# Designing a minibinder against a Mesorhizobium GntR domain

The target is a GntR C-terminal domain-containing protein from an unclassified Mesorhizobium, and the starting design is a 71-residue minibinder.

Target: MSDVEEAQFIREALEVSVVQRLDGHGSGGLIAAGRVNLAQQAKAVAEGDRELFLELDEAFHRNLCEEAGLPKSWRVIQVVKLQMDRVRYLSLPEPGYLETLLAQHLAILEAVEIGEAKQAGARMAASARSVGHGAAAQRRPSGSLWPVIR

Starting design: MSKKEKELKRIKRLFKIVKKLFKAAFKDYKRAKKAAEKNGDYKKAFKKAKKIFETAKDIFKEFKDLLKKAQ

The binder lays two helices against a helical surface. On helix 1, R10 hydrogen-bonds to the backbone of target V45 and A46, while L14, I17 and L21 cover a largely nonpolar strip that includes target L38, V45 and L106. Binder R10, K20 and D28 pair with target E99, E110 and R35, respectively. On helix 2, I52, T55, I59 and F63 follow the target from A32 to A46, and E62 pairs with target K43.

Every structure and binding outcome here is a computed prediction, not a measurement. Each mutant is made from and compared with the incumbent, the best design so far. Replacements always refer to the binder.

## Mutant 1

Problem: Is it true that I59T with E62D would leave binding unaffected?

Solution: No, predicted binding drops. T59 keeps target A39 and trades Q40 for K43, while D62 retains the salt bridge to K43. With that charge pair intact, the smaller, more polar threonine is the likelier cause, though it is not tested alone.

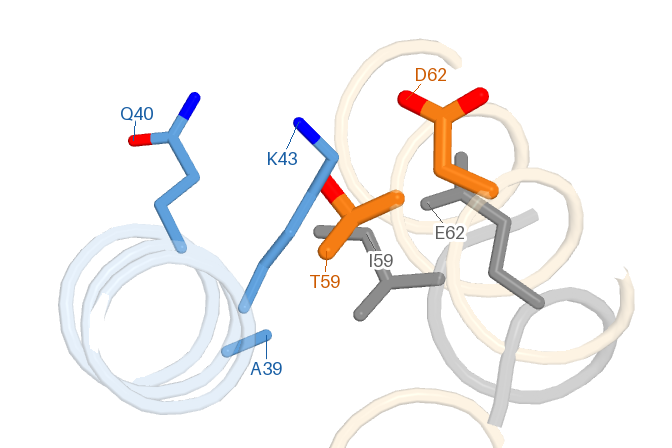
I59T and E62D beside target A39, Q40 and K43, with old side chains gray, new ones orange and target residues blue. The close-ups each come from a single predicted structure, whose polar contacts are dashed; a bond that most other predictions lack is treated as absent in the text.

## Mutant 2

Problem: Would the I17V, E62R mutant bind weaker than the incumbent, or stronger?

Solution: Much weaker, by prediction. I17 nestles against target L102, A103 and L106, whereas the shorter valine only grazes L106. R62 forfeits the salt bridge to the like-charged target K43. Either loss could contribute.

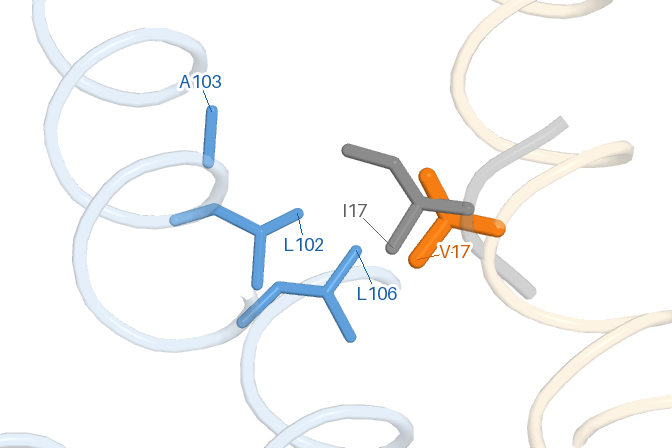
I17V with target L102, A103 and L106.

## Mutant 3

Problem: How would I17Q with I52V change the binder's engagement with the target?

Solution: Modelled engagement weakens greatly. No reliable bound arrangement emerges, so the new contacts are unknown. Glutamine plausibly suits the target's nonpolar L102 and L106 poorly, and valine offers less surface to A32 and V36.

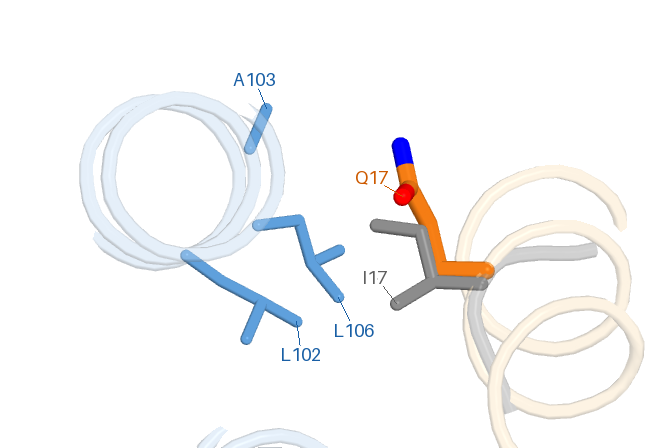
I17Q with target L102, A103 and L106.

## Mutant 4

Problem: Is it true that A49R with I52E would leave binding unaffected?

Solution: No, predicted binding rises sharply, and this mutant becomes the incumbent. R49 reaches target A32, which the alanine did not, and E52 keeps isoleucine's contacts with A32 and V36. The oppositely charged pair, about a turn apart, might also steady helix 2, but the contacts alone hardly explain so large a gain.

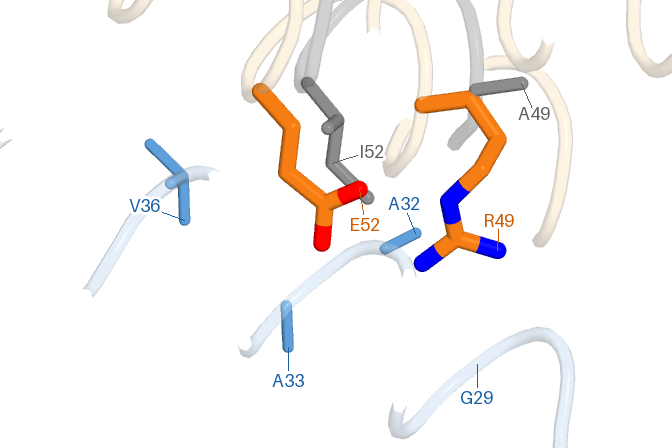
I52E and A49R with target G29, A32, A33 and V36.

## Mutant 5

Problem: Would the L14R, E52W mutant bind weaker than the incumbent, or stronger?

Solution: Far weaker, the model suggests, and it cannot place the binder with confidence. Arginine brings a charge to where leucine met target V45 and A46, and tryptophan adds bulk near A32 and V36. This mutant cannot separate the two effects.

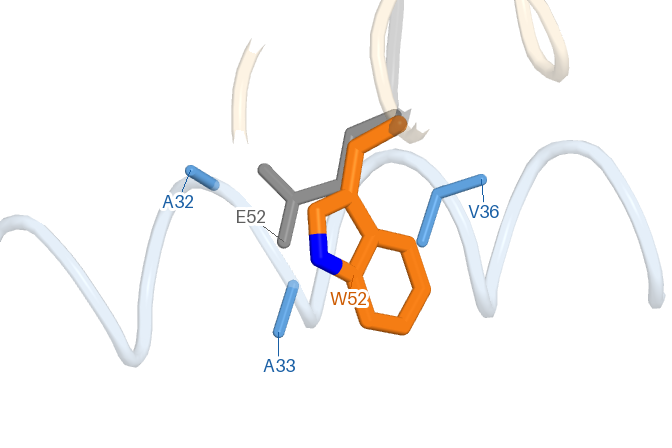
E52W, laid onto the incumbent's pose, with target A32, A33 and V36.

## Mutant 6

Problem: How would R10K with R13A change engagement?

Solution: Predicted engagement is about unchanged, so the incumbent stays. K10 keeps the backbone hydrogen bond to target V45 but loses the one to A46 and the salt bridge to E99. A13 no longer reaches E99. Both arginines appear replaceable.

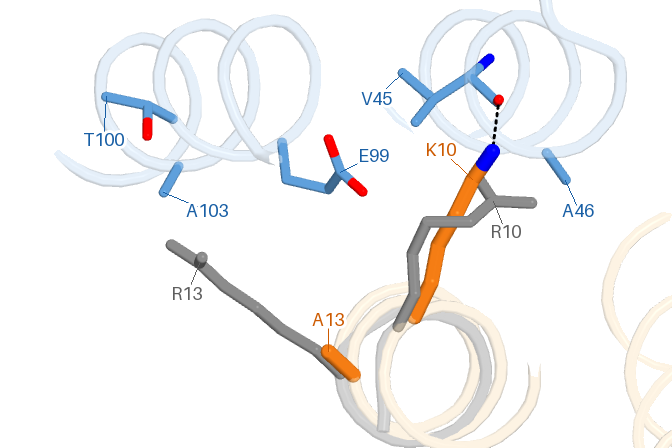
R10K and R13A with target V45, A46, E99, T100 and A103.

## Mutant 7

Problem: Is it true that K9A with L66K would leave binding unaffected?

Solution: No, computed binding rises, and both replacements join the incumbent. L66 only brushed target A46, while K66 rests against it and forms a salt bridge with E47. Position 9 stays clear of the target, making K66 the likelier, though unproven, contributor. Binder R13 also takes over from R10 in pairing with target E99.

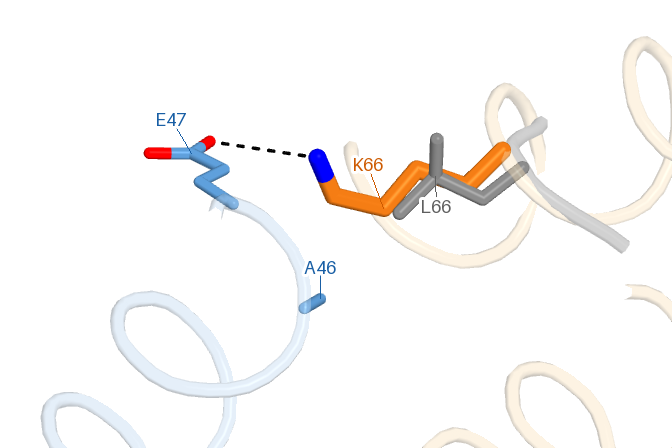
L66K with target A46 and E47.

## Mutant 8

Problem: Would the L14Y, R49K mutant bind weaker than the incumbent, or stronger?

Solution: Much weaker, in the prediction. Y14 keeps target V45 and A46 and adds a hydrogen bond to E99, and K49 still meets A32. However, binder R10 and K66 lose contacts with target A46, perhaps because the ring displaces its neighbors.

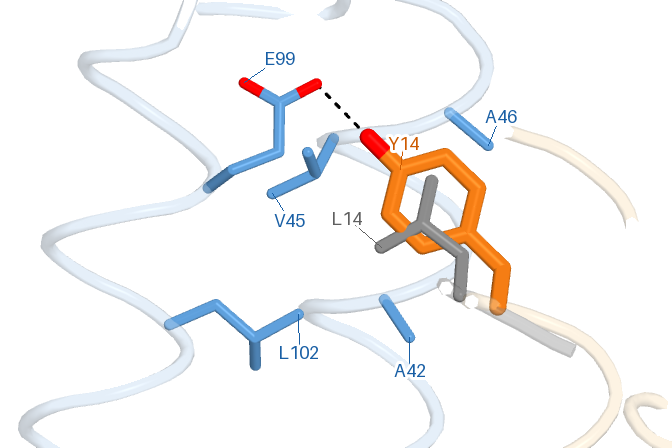
L14Y with target A42, V45, A46, E99 and L102.

## Mutant 9

Problem: How would K20Y with E52W change engagement?

Solution: Modelled engagement stays roughly level. Y20 exchanges the salt bridge to target E110 for contact with I149, and W52 adds A33 to A32 and V36. Tryptophan can apparently fit here, which casts suspicion on L14R in mutant 5.

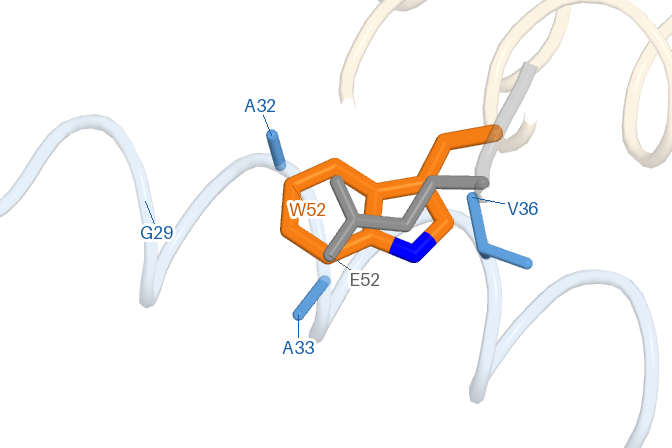
E52W with target G29, A32, A33 and V36.

## Mutant 10

Problem: Is it true that K20I with R49S would leave binding unaffected?

Solution: No, binding is expected to drop. I20 leans on target L106 instead of pairing with E110, and the short S49 loses A32. Since mutant 9 tolerates losing that salt bridge, the missing arginine is the stronger suspect.

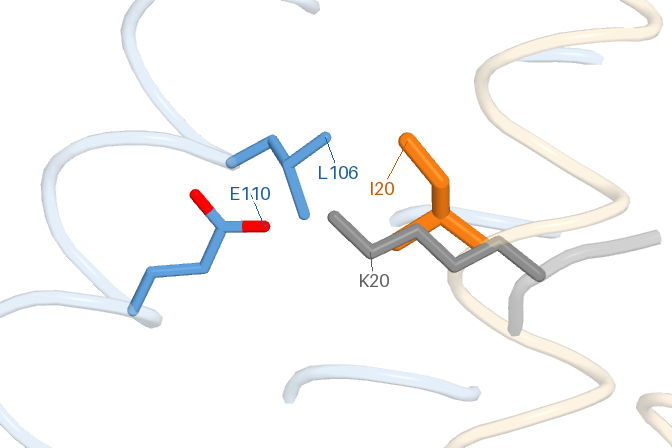
K20I with target L106 and E110.

## Mutant 11

Problem: Would the L14V, R49K mutant bind weaker than the incumbent, or stronger?

Solution: Far weaker, as computed. V14 shifts from target A46 to A42, K49 sits near the like-charged target R35, and binder K66 loses A46 and E47. Mutant 8 also carries R49K, so the fault could lie at either position or both.

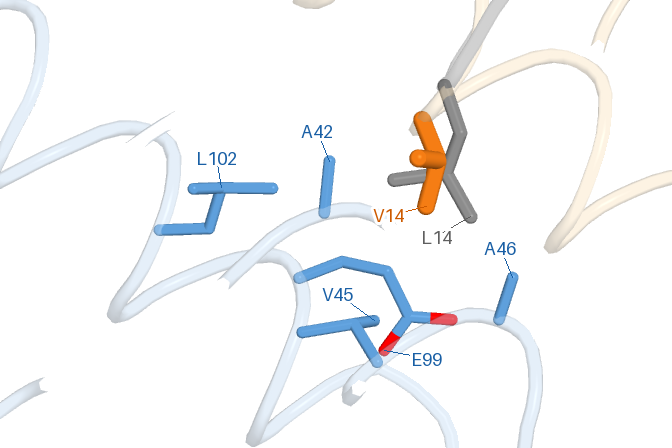
L14V with target A42, V45, A46, E99 and L102.

## Mutant 12

Problem: How would E62Q with K66H change engagement?

Solution: Predicted engagement scarcely changes. Q62 touches target K43 without a salt bridge, and H66 loses A46 and E47. Removing the repulsion between binder E62 and target E47 may offset these losses.

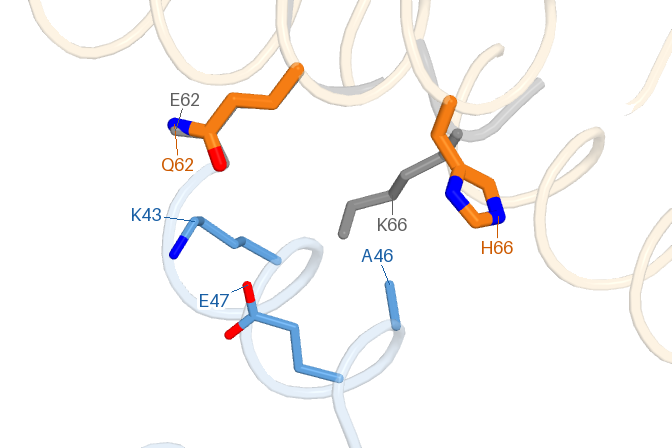
E62Q and K66H with target K43, A46 and E47.

## Mutant 13

Problem: Is it true that L21I with F63D would leave binding unaffected?

Solution: No, modelled binding falls steeply. I21 keeps target L38 and A39 but loses R35 and L106. D63 only skims A46, where phenylalanine covered A42, K43 and A46. A carboxylate on this alanine-rich surface is probably costly, although isoleucine's different branching may matter too.

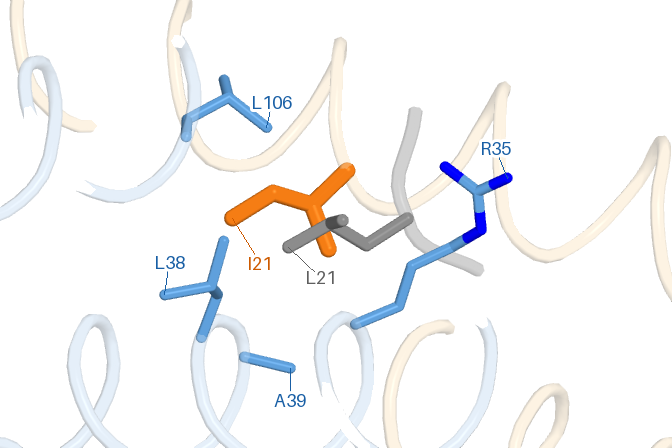
L21I with target R35, L38, A39 and L106.

## Mutant 14

Problem: Would the L21F, E62D mutant bind weaker than the incumbent, or stronger?

Solution: Probably neither, as the predictions are roughly equal. F21 preserves leucine's contacts with target R35, L38, A39 and L106, so a ring seems to fit. D62 loses the salt bridge to K43 with no evident net cost.

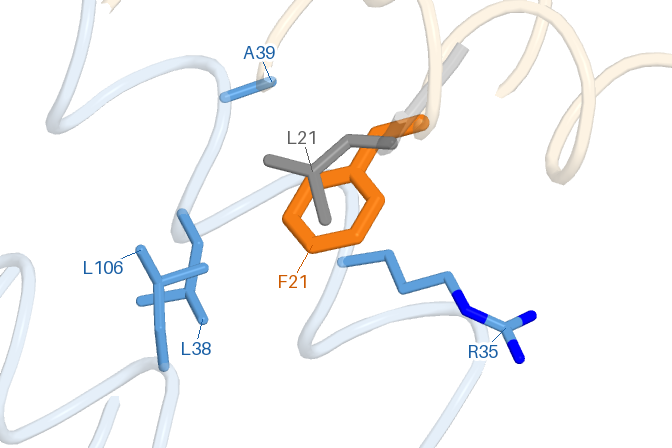
L21F with target R35, L38, A39 and L106.

## Mutant 15

Problem: How would I17A with E52K change engagement?

Solution: Computed engagement weakens. A17 has only glancing contact with target L106, while K52 meets A32, A33 and V36. Lost nonpolar bulk at 17 would agree with mutant 2, but placing a positive charge near binder R49 could also hurt.

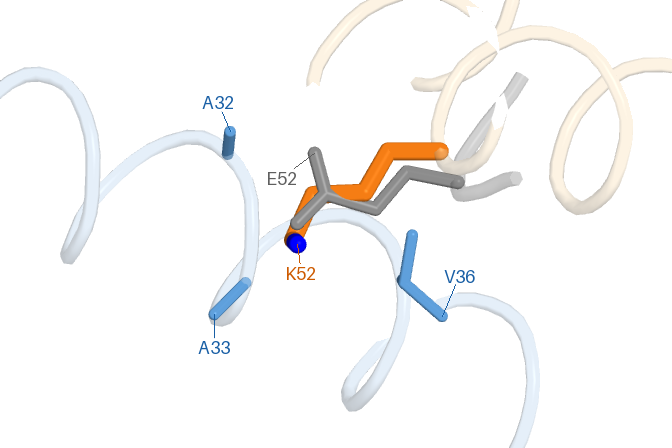
E52K with target A32, A33 and V36.

## Mutant 16

Problem: Is it true that K20E with L21F would leave binding unaffected?

Solution: Yes, predicted binding is essentially unaffected. E20 gives up target E110, and F21 retains R35, L38 and L106, though not A39. Tolerance of a reversed charge suggests that the salt bridge at 20 matters little.

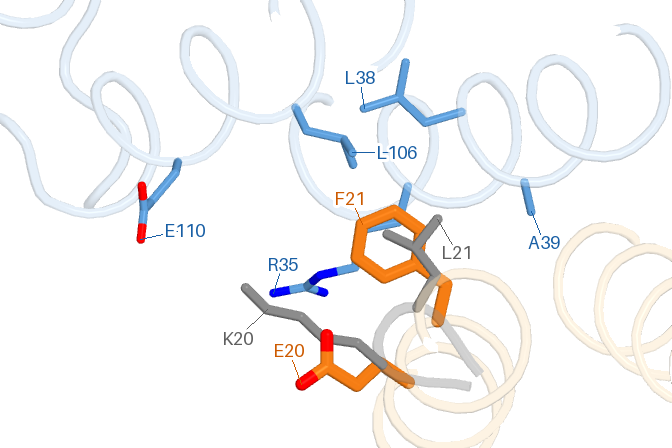
L21F and K20E with target R35, L38, A39, L106 and E110.

## Mutant 17

Problem: Would the R10M, E62D mutant bind weaker than the incumbent, or stronger?

Solution: Most likely neither, since the two are modelled as about equal. M10 cannot supply arginine's hydrogen bonds and only brushes target V45, A46 and E99, while D62 again loses K43. These polar contacts seem dispensable, perhaps because water competes for them.

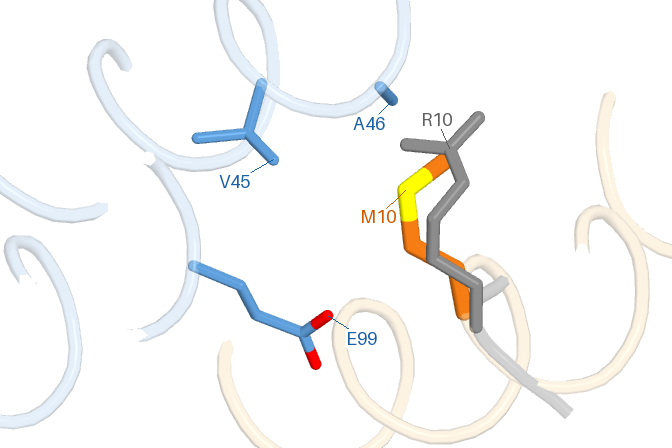
R10M with target V45, A46 and E99.

## Mutant 18

Problem: How would R10F with V18A change engagement?

Solution: Expected engagement stays about the same. F10 lies against target V45, A46 and E99, perhaps making up for the lost hydrogen bonds. A18 surrenders only a marginal contact with target A42.

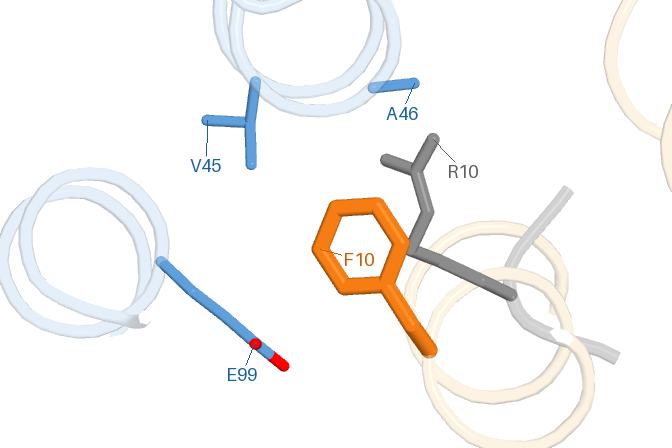
R10F with target V45, A46 and E99.

## Mutant 19

Problem: Is it true that R13Q with F63I would leave binding unaffected?

Solution: Yes, predicted binding is largely unaffected. Q13 still touches target E99, and binder R10 resumes the salt bridge. I63 merely grazes A46, as D63 did, which suggests that any harm from aspartate in mutant 13 comes from its polarity more than from the missing ring.

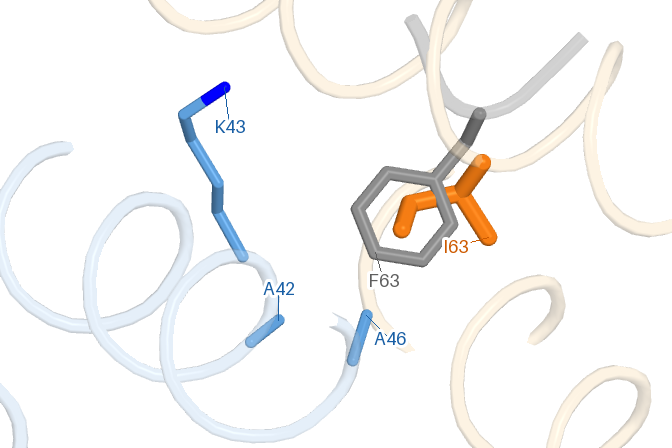
F63I with target A42, K43 and A46.

## What this target wants

The best design overall is mutant 7, carrying K9A, A49R, I52E and L66K. It is predicted to bind far better than the start, with a confidently modelled interface.

Final design: MSKKEKELARIKRLFKIVKKLFKAAFKDYKRAKKAAEKNGDYKKAFKKRKKEFETAKDIFKEFKDKLKKAQ

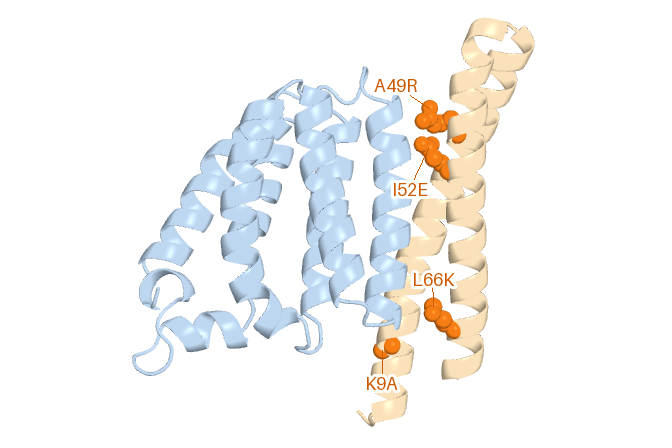
The whole final complex, with the target pale blue, the binder pale orange and side chains that differ from the start as orange spheres.

Because replacements come in pairs, preferences at single positions are inferences. The predictions favor a nonpolar core: binder L14 against target V45 and A46, I17 against L106, leucine or phenylalanine at 21 over L38, I59 against A39, and phenylalanine or isoleucine at 63 near A46.

At one end of helix 2, they favor R49 with E52 over target A32 and V36, although tryptophan is tolerated at 52. At the other, they more tentatively favor K66 beside target E47. Binder positions 10, 13 and 20 accept varied side chains, and 62 can do without its salt bridge. Binder D28 pairs with target R35 but is never varied.

The predictions argue against charged, bulkier or smaller residues at 14, smaller or polar ones at 17, isoleucine at 21, threonine at 59, arginine at 62, aspartate at 63, and lysine or serine in place of R49.